How does a small helical protein grip a surface where greasy rings sit among charged side chains? Rings favor nonpolar cover, while charges are costly to bury without a partner. The target, a PTS EIIB type-3 domain-containing protein from Spiroplasma, poses this problem with a phenylalanine flanked by arginines.

Target sequence: MKKGLLTCSGGFSTTMMAQALDNITIPDGIKWDALGISAGGFSNDTFADYEIVLVSPQIRFRFNEIKKICDSKNIKCMQIDPKLYVATQAKQLYEEIKLELAK

Starting design, an 80-residue minibinder: NLSLKELEKIIEEQWEAMSFEEQDQFDELFKERTGEDFSSVFLEKSRESFRIIIEAFYEFFKRKGNPKAELMKEVLKLIN

Structure prediction before any mutation:
């Protein structure tokens, strides 16, 4: 089972988005964790067990920071389009995730 | 004087309080004002990079007539 990480500012909406992705991606062998990121809330080891890290729109100002860590560990990293950051768009978001994973 | 952690927290709070549309507008203003992406400047995590970001929030709120412009002005005094 491969693992992906959804990073965000935290809260209930993040958990709901991760569950929506799980419903679609678990049959394909991918499971999702959710992590709220705030000032001082992550390190180089935070992302170590993941195949891909998603950066939610709520924290996209941190994208280059997170991407730099992911690149150093050969972990895929992408921003989530704000239009797709809703549970009903999880299938479309998964299409973008598959493109990022294939890179 | 505000610490780097306090400045980062202020920046996070202003960004997270904005709608997705406001965030897009801020990113456009930031690029216009600085020639750089917000995320790239934030990565530096220095007093100067955070000052540049707070100045951009000041301009953004001022253009919108948002009273938070005065709060940003006070934050700028505390950065030095």
């Amino acid at each position: 089972m491969k693992k992906g990480l959804l990073t965000c500012s935290g809260g209930f909406s993040t958990t709901m988005m991760a569950q929506a992705l799980d419903n679609i991606t678990i049959p394909d062998g991918i499971k999702w964790d959710a992590l709220g990121i705030s000032a001082g809330g992550f390190s180089n080891d935070t992302f170590a067990d993941y195949e891909i890290v998603l950066v939610s729109p709520q924290i996209r100002f941190r994208f280059n920071e997170i991407k730099k860590i992911c690149d150093s560990k050969n972990i895929k990293c992408m921003q989530i389009d704000p239009k797709l950051y809703v549970a009903t768009q999880a299938k479309q978001l998964y299409e973008e995730i598959k493109l990022e994973l294939a890179k | 004087n505000l610490s780097l952690k306090e400045l980062e927290k202020i920046i996070e709070e202003q960004w997270e309080a904005m709608s997705f549309e406001e965030q897009d507008q801020f990113d456009e203003l930031f690029k216009e004002r600085t020639g750089e992406d917000f995320s790239s400047v934030f990565l530096e995590k220095s007093r100067e990079s955070f000052r540049i970001i707070i100045e951009a929030f000041y301009e953004f709120f001022k253009r919108k007539g948002n009273p938070k412009a005065e709060l940003m002005k006070e934050v700028l005094k505390l950065i030095n």

The binder's first three helices face the site, with W15, F38 and F42 gathered around the target's F61 and acidic side chains near the target's R60 and R62. Every structure and binding change here is computed, and none is measured. Each variant is compared with its parent, the best design so far.

## Variant 1: E8L

Is E8L a predicted gain, loss or neutral change for binding?

Result: A loss.

In the first helix, the binder's E8 rests against the target's A39 and forms a salt bridge with its R62. Leucine cannot pair with arginine, which may explain the loss, but the variant's placement is too uncertain to read its contacts.

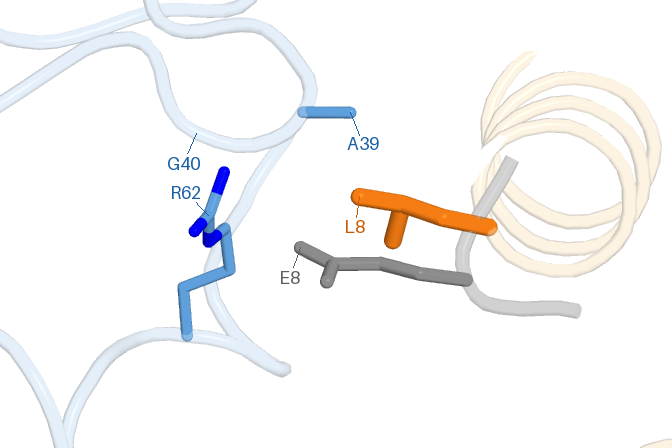
E8L beside the target's A39, G40 and R62, with the old side chain gray, the new one orange and target residues blue. Here and below, any dashes link polar atoms that lie close in one sampled model; a bond that most other predictions lack is treated as absent in the text.

## Variant 2: Q23M

Does predicted binding survive Q23M intact?

Result: Yes, and it improves greatly.

Q23, in the binder's second helix, only grazes the target's P57 and R60. Methionine settles against the target's P57 and Q58, and its backbone hydrogen-bonds to R60. The binder's W15 also gains a hydrogen bond to the target's P57 backbone, and its F20 reaches the target's Y85. A flexible nonpolar chain probably suits this proline-lined patch better than an amide. This variant becomes the parent.

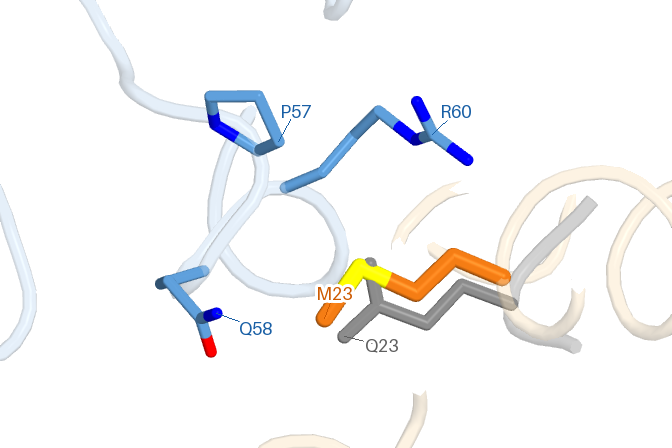
Q23M with the target's P57, Q58 and R60.

## Variant 3: M23W/S39G

Does M23W/S39G weaken or strengthen the modelled association?

Result: It weakens it sharply.

Tryptophan still meets the target's P57 and Q58 but lacks the backbone bond to R60, and the binder's F20 loses the target's P57 and Y85. In the binder's third helix, glycine gives up serine's hydrogen bonds to the target backbone at F61, F63 and N64. Either the bulky ring or the missing hydroxyl could be responsible.

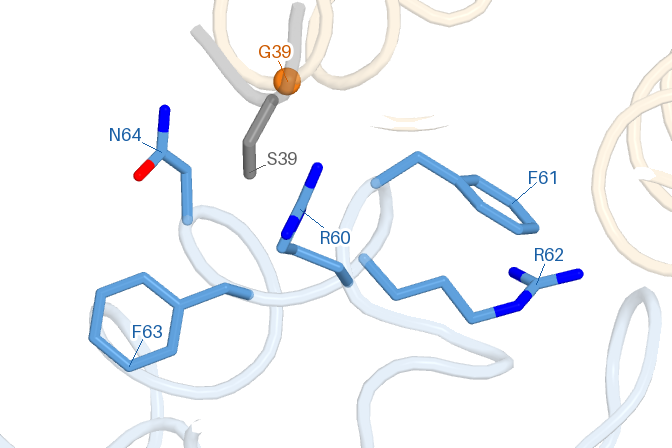
S39G with the target's R60 through N64.

## Variant 4: E8D/F20Y

Is E8D/F20Y predicted to bind more strongly?

Result: No, it appears comparable.

Aspartate is shorter than glutamate but keeps the contact with the target's A39 and the salt bridge to R62. Tyrosine, in the binder's second helix, stays against the target's P57 and P82 while losing Q58 and Y85. Preserving the charge and the ring seems sufficient, though the swaps could offset each other. The parent stays.

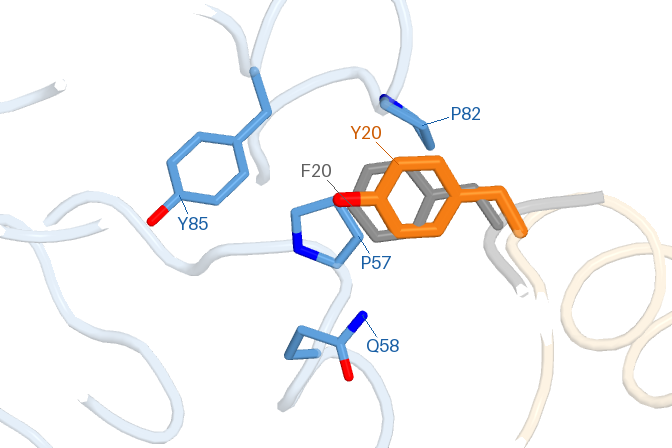
F20Y with the target's P57, Q58, P82 and Y85.

## Variant 5: E16V

Does E16V count as a gain, a loss or neutral for computed binding?

Result: Neutral.

E16, in the binder's first helix, leans on the target's S9, whereas valine merely brushes S9 and Q58. That contact seems to matter little. The binder's E12 also loses its salt bridge to the target's R62, and the contacts do not explain why this carries no apparent cost.

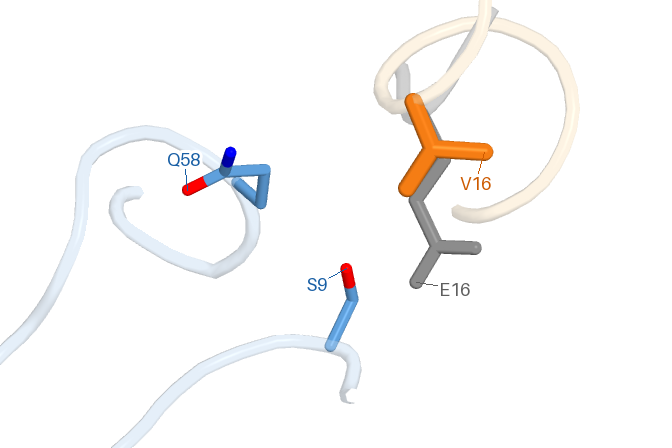
E16V near the target's S9 and Q58.

## Variant 6: F38L

Is binding expected to hold up after F38L?

Result: Yes, and it improves.

Both side chains lie against the target's F61 from the binder's third helix. Next door, the binder's S39 trades its bonds to the target backbone for a hydrogen bond to N64 and contact with F63. Leucine may fit more comfortably beside the target's ring, but the contacts offer no clear explanation. F38L joins Q23M in the parent.

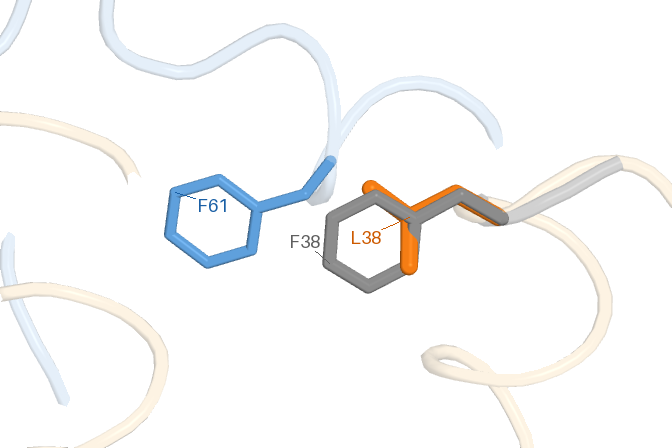
F38L beside the target's F61.

## Variant 7: K5Y/W15Y

Does K5Y/W15Y loosen or tighten predicted binding?

Result: It tightens it.

Both swaps lie in the binder's first helix. K5 has no lasting partner, while Y5 reaches the target's A39. Y15 keeps tryptophan's contacts with the target's Q58, R60 and F61, and hydrogen-bonds to R60 instead of the P57 and Q58 backbone. The binder's K9 and I11 also come against the target's A39 and F61, respectively. Broader coverage may help, though neither swap can be credited alone. Both enter the parent.

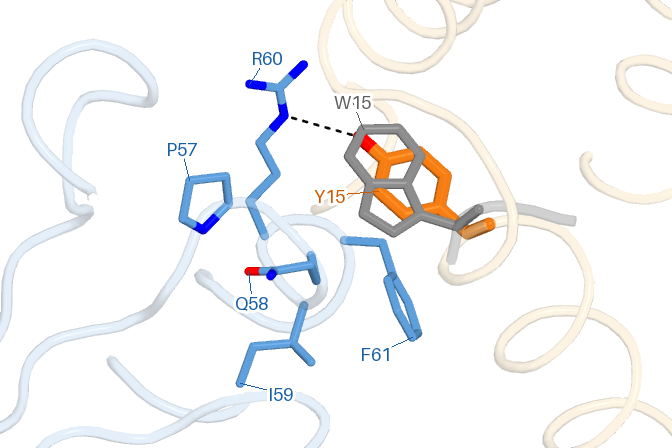
W15Y with the target's P57 through F61.

## Variant 8: E16T

Does the model favor E16T over the parent?

Result: No, predicted binding is similar.

Threonine gives up glutamate's contact with the target's S9 and only skims S9, Q58 and F61. The binder's I11 also slips off the target's F61. As with valine, the result suggests that position 16 needs neither length nor charge.

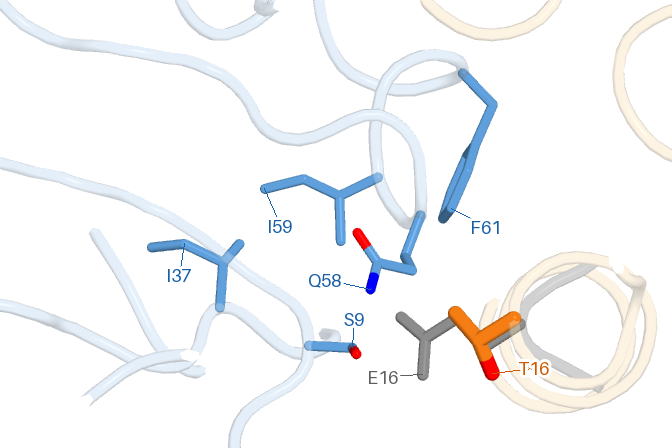
E16T near the target's S9, Q58 and F61.

## Variant 9: S40D

How should S40D be labelled for predicted binding: gain, loss or neutral?

Result: Neutral.

Serine and aspartate both hydrogen-bond to the target's N64 from the binder's third helix. Asparagine's amide can partner either a hydroxyl or a carboxylate, so the added charge apparently offers nothing extra.

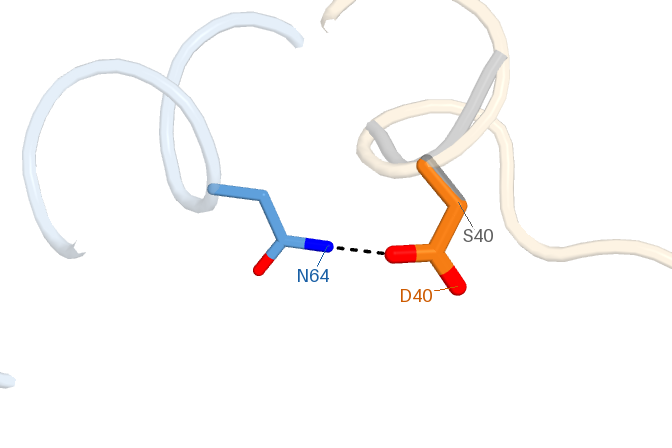
S40D beside the target's N64.

## Variant 10: D27T

Does modelled binding come through D27T intact?

Result: No, it weakens.

D27, in the binder's second helix, forms a salt bridge with the target's R60. Uncharged threonine scarcely reaches that arginine. The binder's D24 is another partner for R60, but evidently cannot make up the difference.

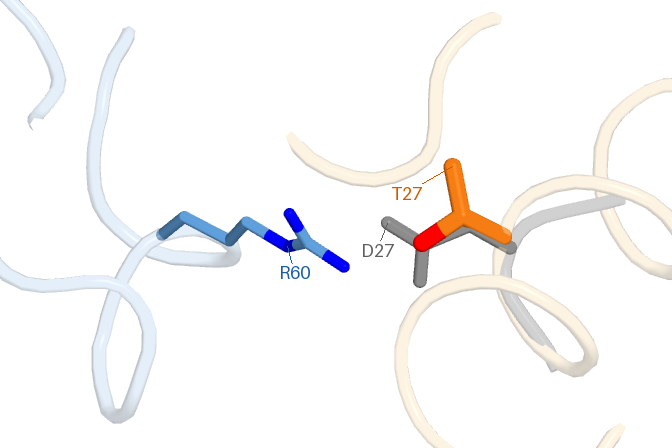
D27T beside the target's R60.

## Variant 11: E12K

Is E12K expected to weaken or strengthen the association?

Result: It weakens it greatly.

From the first helix, the binder's E12 touches the target's S38 and F61, hydrogen-bonds to the A39 backbone and pairs with R62. Lysine still meets S38 and F61, bonding to the S38 backbone, but the salt bridge disappears. The binder's Y5, E8 and K9 all lose the target's A39. A positive charge near arginine probably unsettles this end of the helix.

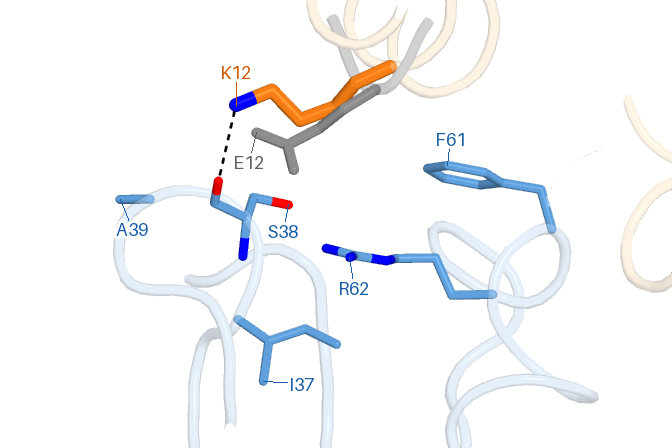
E12K with the target's S38, A39, F61 and R62.

## Variant 12: E8N

Is E8N predicted to bind the target more strongly?

Result: No, it appears to bind more weakly.

Asparagine keeps the contact with the target's A39 but replaces the R62 salt bridge with a hydrogen bond. The binder's S39 also exchanges its bonds to the target backbone for one to N64. Similarly sized aspartate was tolerated alongside F20Y, which points to charge as the missing ingredient.

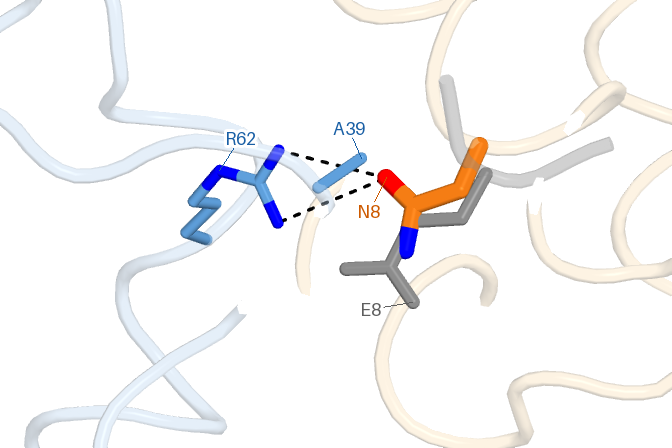
E8N with the target's A39 and R62.

## Variant 13: Y15M/M23K

In the model, is Y15M/M23K a gain, a loss or neutral for binding?

Result: A loss.

M15 retains the target's F61 but loses tyrosine's contacts with Q58 and R60, including the hydrogen bond. K23 still lies against the target's Q58 and makes a backbone hydrogen bond to R60, yet brings positive charge near that arginine. The lost ring, the new charge or both could be at fault.

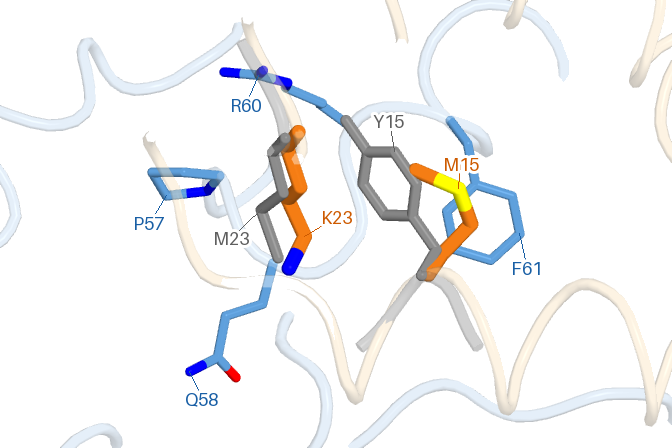
Y15M/M23K with the target's P57, Q58, R60 and F61.

## Variant 14: L43M

Does predicted binding withstand L43M?

Result: Yes, essentially unchanged.

Leucine and methionine both rest against the target's N64 and E65 from the binder's third helix. Elsewhere, the binder's I11 and K45 lose their packing with the target's F61 and E65, without evident cost. Either nonpolar chain seems adequate, and the parent keeps leucine.

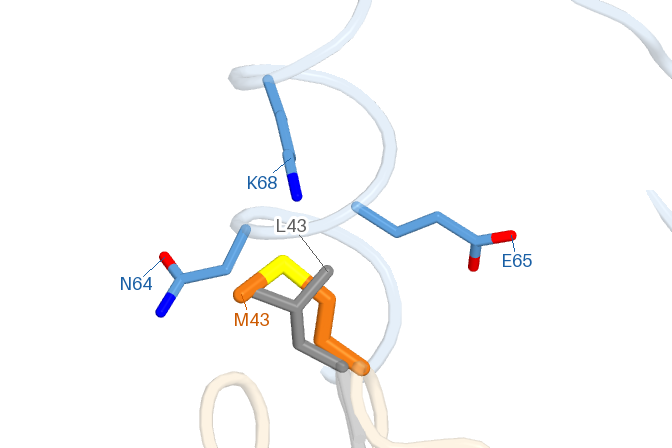
L43M with the target's N64, E65 and K68.

## Variant 15: F42I

Does F42I weaken or strengthen computed binding?

Result: It weakens it.

F42, in the binder's third helix, spans the target's F61 and R62, while isoleucine reaches only F61. The binder's I11, Y15 and K45 lose some packing too. A flat ring can lie along an arginine, and a shorter, branched chain probably cannot replace that surface.

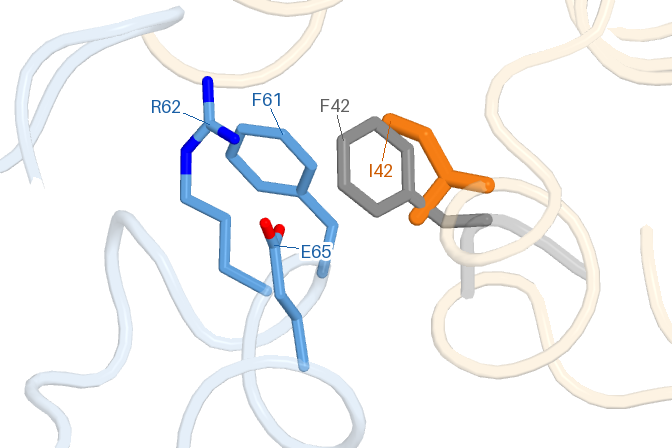
F42I with the target's F61, R62 and E65.

## Variant 16: E8Q

Is stronger binding expected from E8Q?

Result: No, it appears much weaker.

Glutamine has glutamate's shape without its charge, and makes only glancing contact with the target's A39 and R62. The binder's K9, I11 and E12 also lose packing. This supports a need for charge at position 8, with the wider loosening perhaps explaining why glutamine fares so poorly.

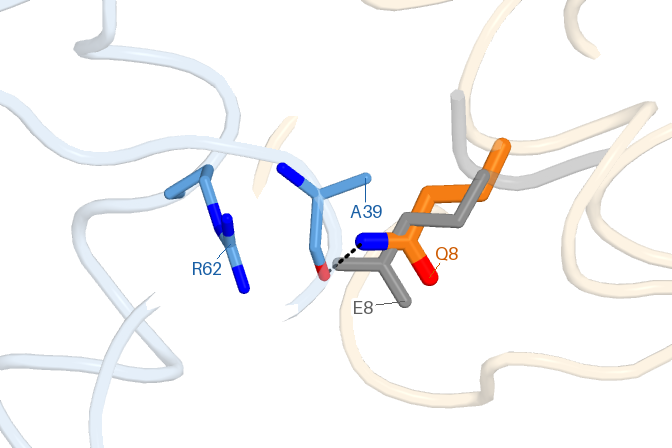
E8Q with the target's A39 and R62.

## Variant 17: F42Y

Which label fits the predicted effect of F42Y on binding: gain, loss or neutral?

Result: Loss.

Tyrosine keeps the target's F61 and hydrogen-bonds to R62, but no longer lies against that arginine. The binder's S39 again trades its bonds to the target backbone for one to N64. Both replacements for F42 give up packing with R62, suggesting that this contact is worth more than the new hydrogen bond.

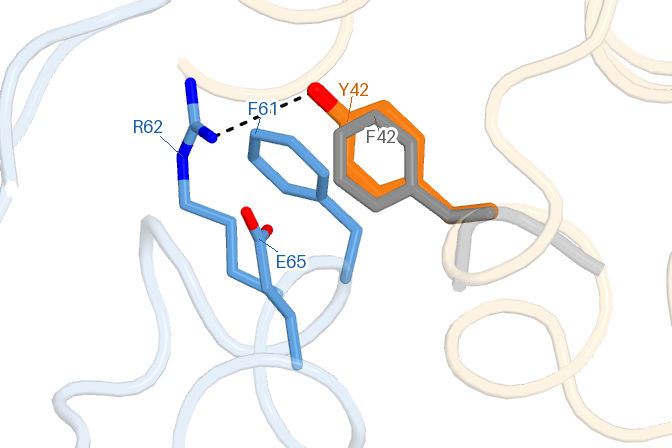
F42Y with the target's F61, R62 and E65.

## Variant 18: E12Y

Does modelled binding survive E12Y intact?

Result: No, it weakens greatly.

Tyrosine spreads across the target's I37, S38, A39, F61 and R62, hydrogen-bonding to R62 and the S38 backbone. Like lysine, however, it forfeits the salt bridge and the bond to the A39 backbone. Wider contact apparently cannot replace a well-placed carboxylate.

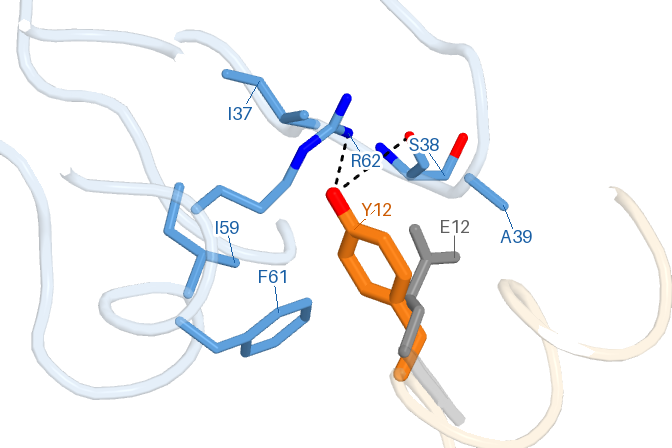
E12Y with the target's I37, S38, A39, F61 and R62.

## The resulting design

The best design is variant 7, carrying K5Y/W15Y/Q23M/F38L. Its interface is modelled with confidence, and it is predicted to bind far better than the starting design.

Final sequence: NLSLYELEKIIEEQYEAMSFEEMDQFDELFKERTGEDLSSVFLEKSRESFRIIIEAFYEFFKRKGNPKAELMKEVLKLIN

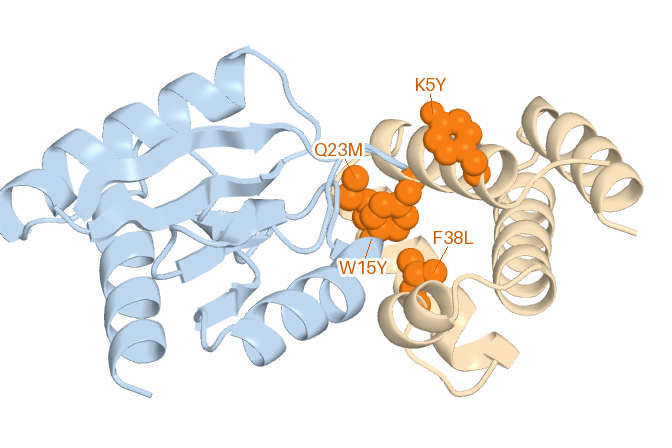
The final complex, with the target pale blue, the binder pale orange and the side chains that differ from the start as orange spheres.

## What this target wants

The predictions favor nonpolar cover for the target's F61 and acidic partners for its flanking arginines. On the binder, that means an acid at position 8 and glutamate at 12 facing the target's R62, and aspartate at 27 facing R60. The binder's D24 also pairs with R60 but is never tested.

Around the target's F61, the predictions favor leucine at binder position 38 and phenylalanine at 42. Methionine at 23 gives the largest predicted gain, beside the target's P57 and Q58. Tyrosines at binder positions 5 and 15 are favored as a pair, while the case for serine at 39 rests on its hydrogen bonds and a double swap. Positions 16, 40 and 43 tolerate the alternatives tried.

The predictions argue against neutralizing or reversing the binder's acids at 8, 12 and 27, or losing F42's contact with the target's R62, even when the replacement offers a new hydrogen bond.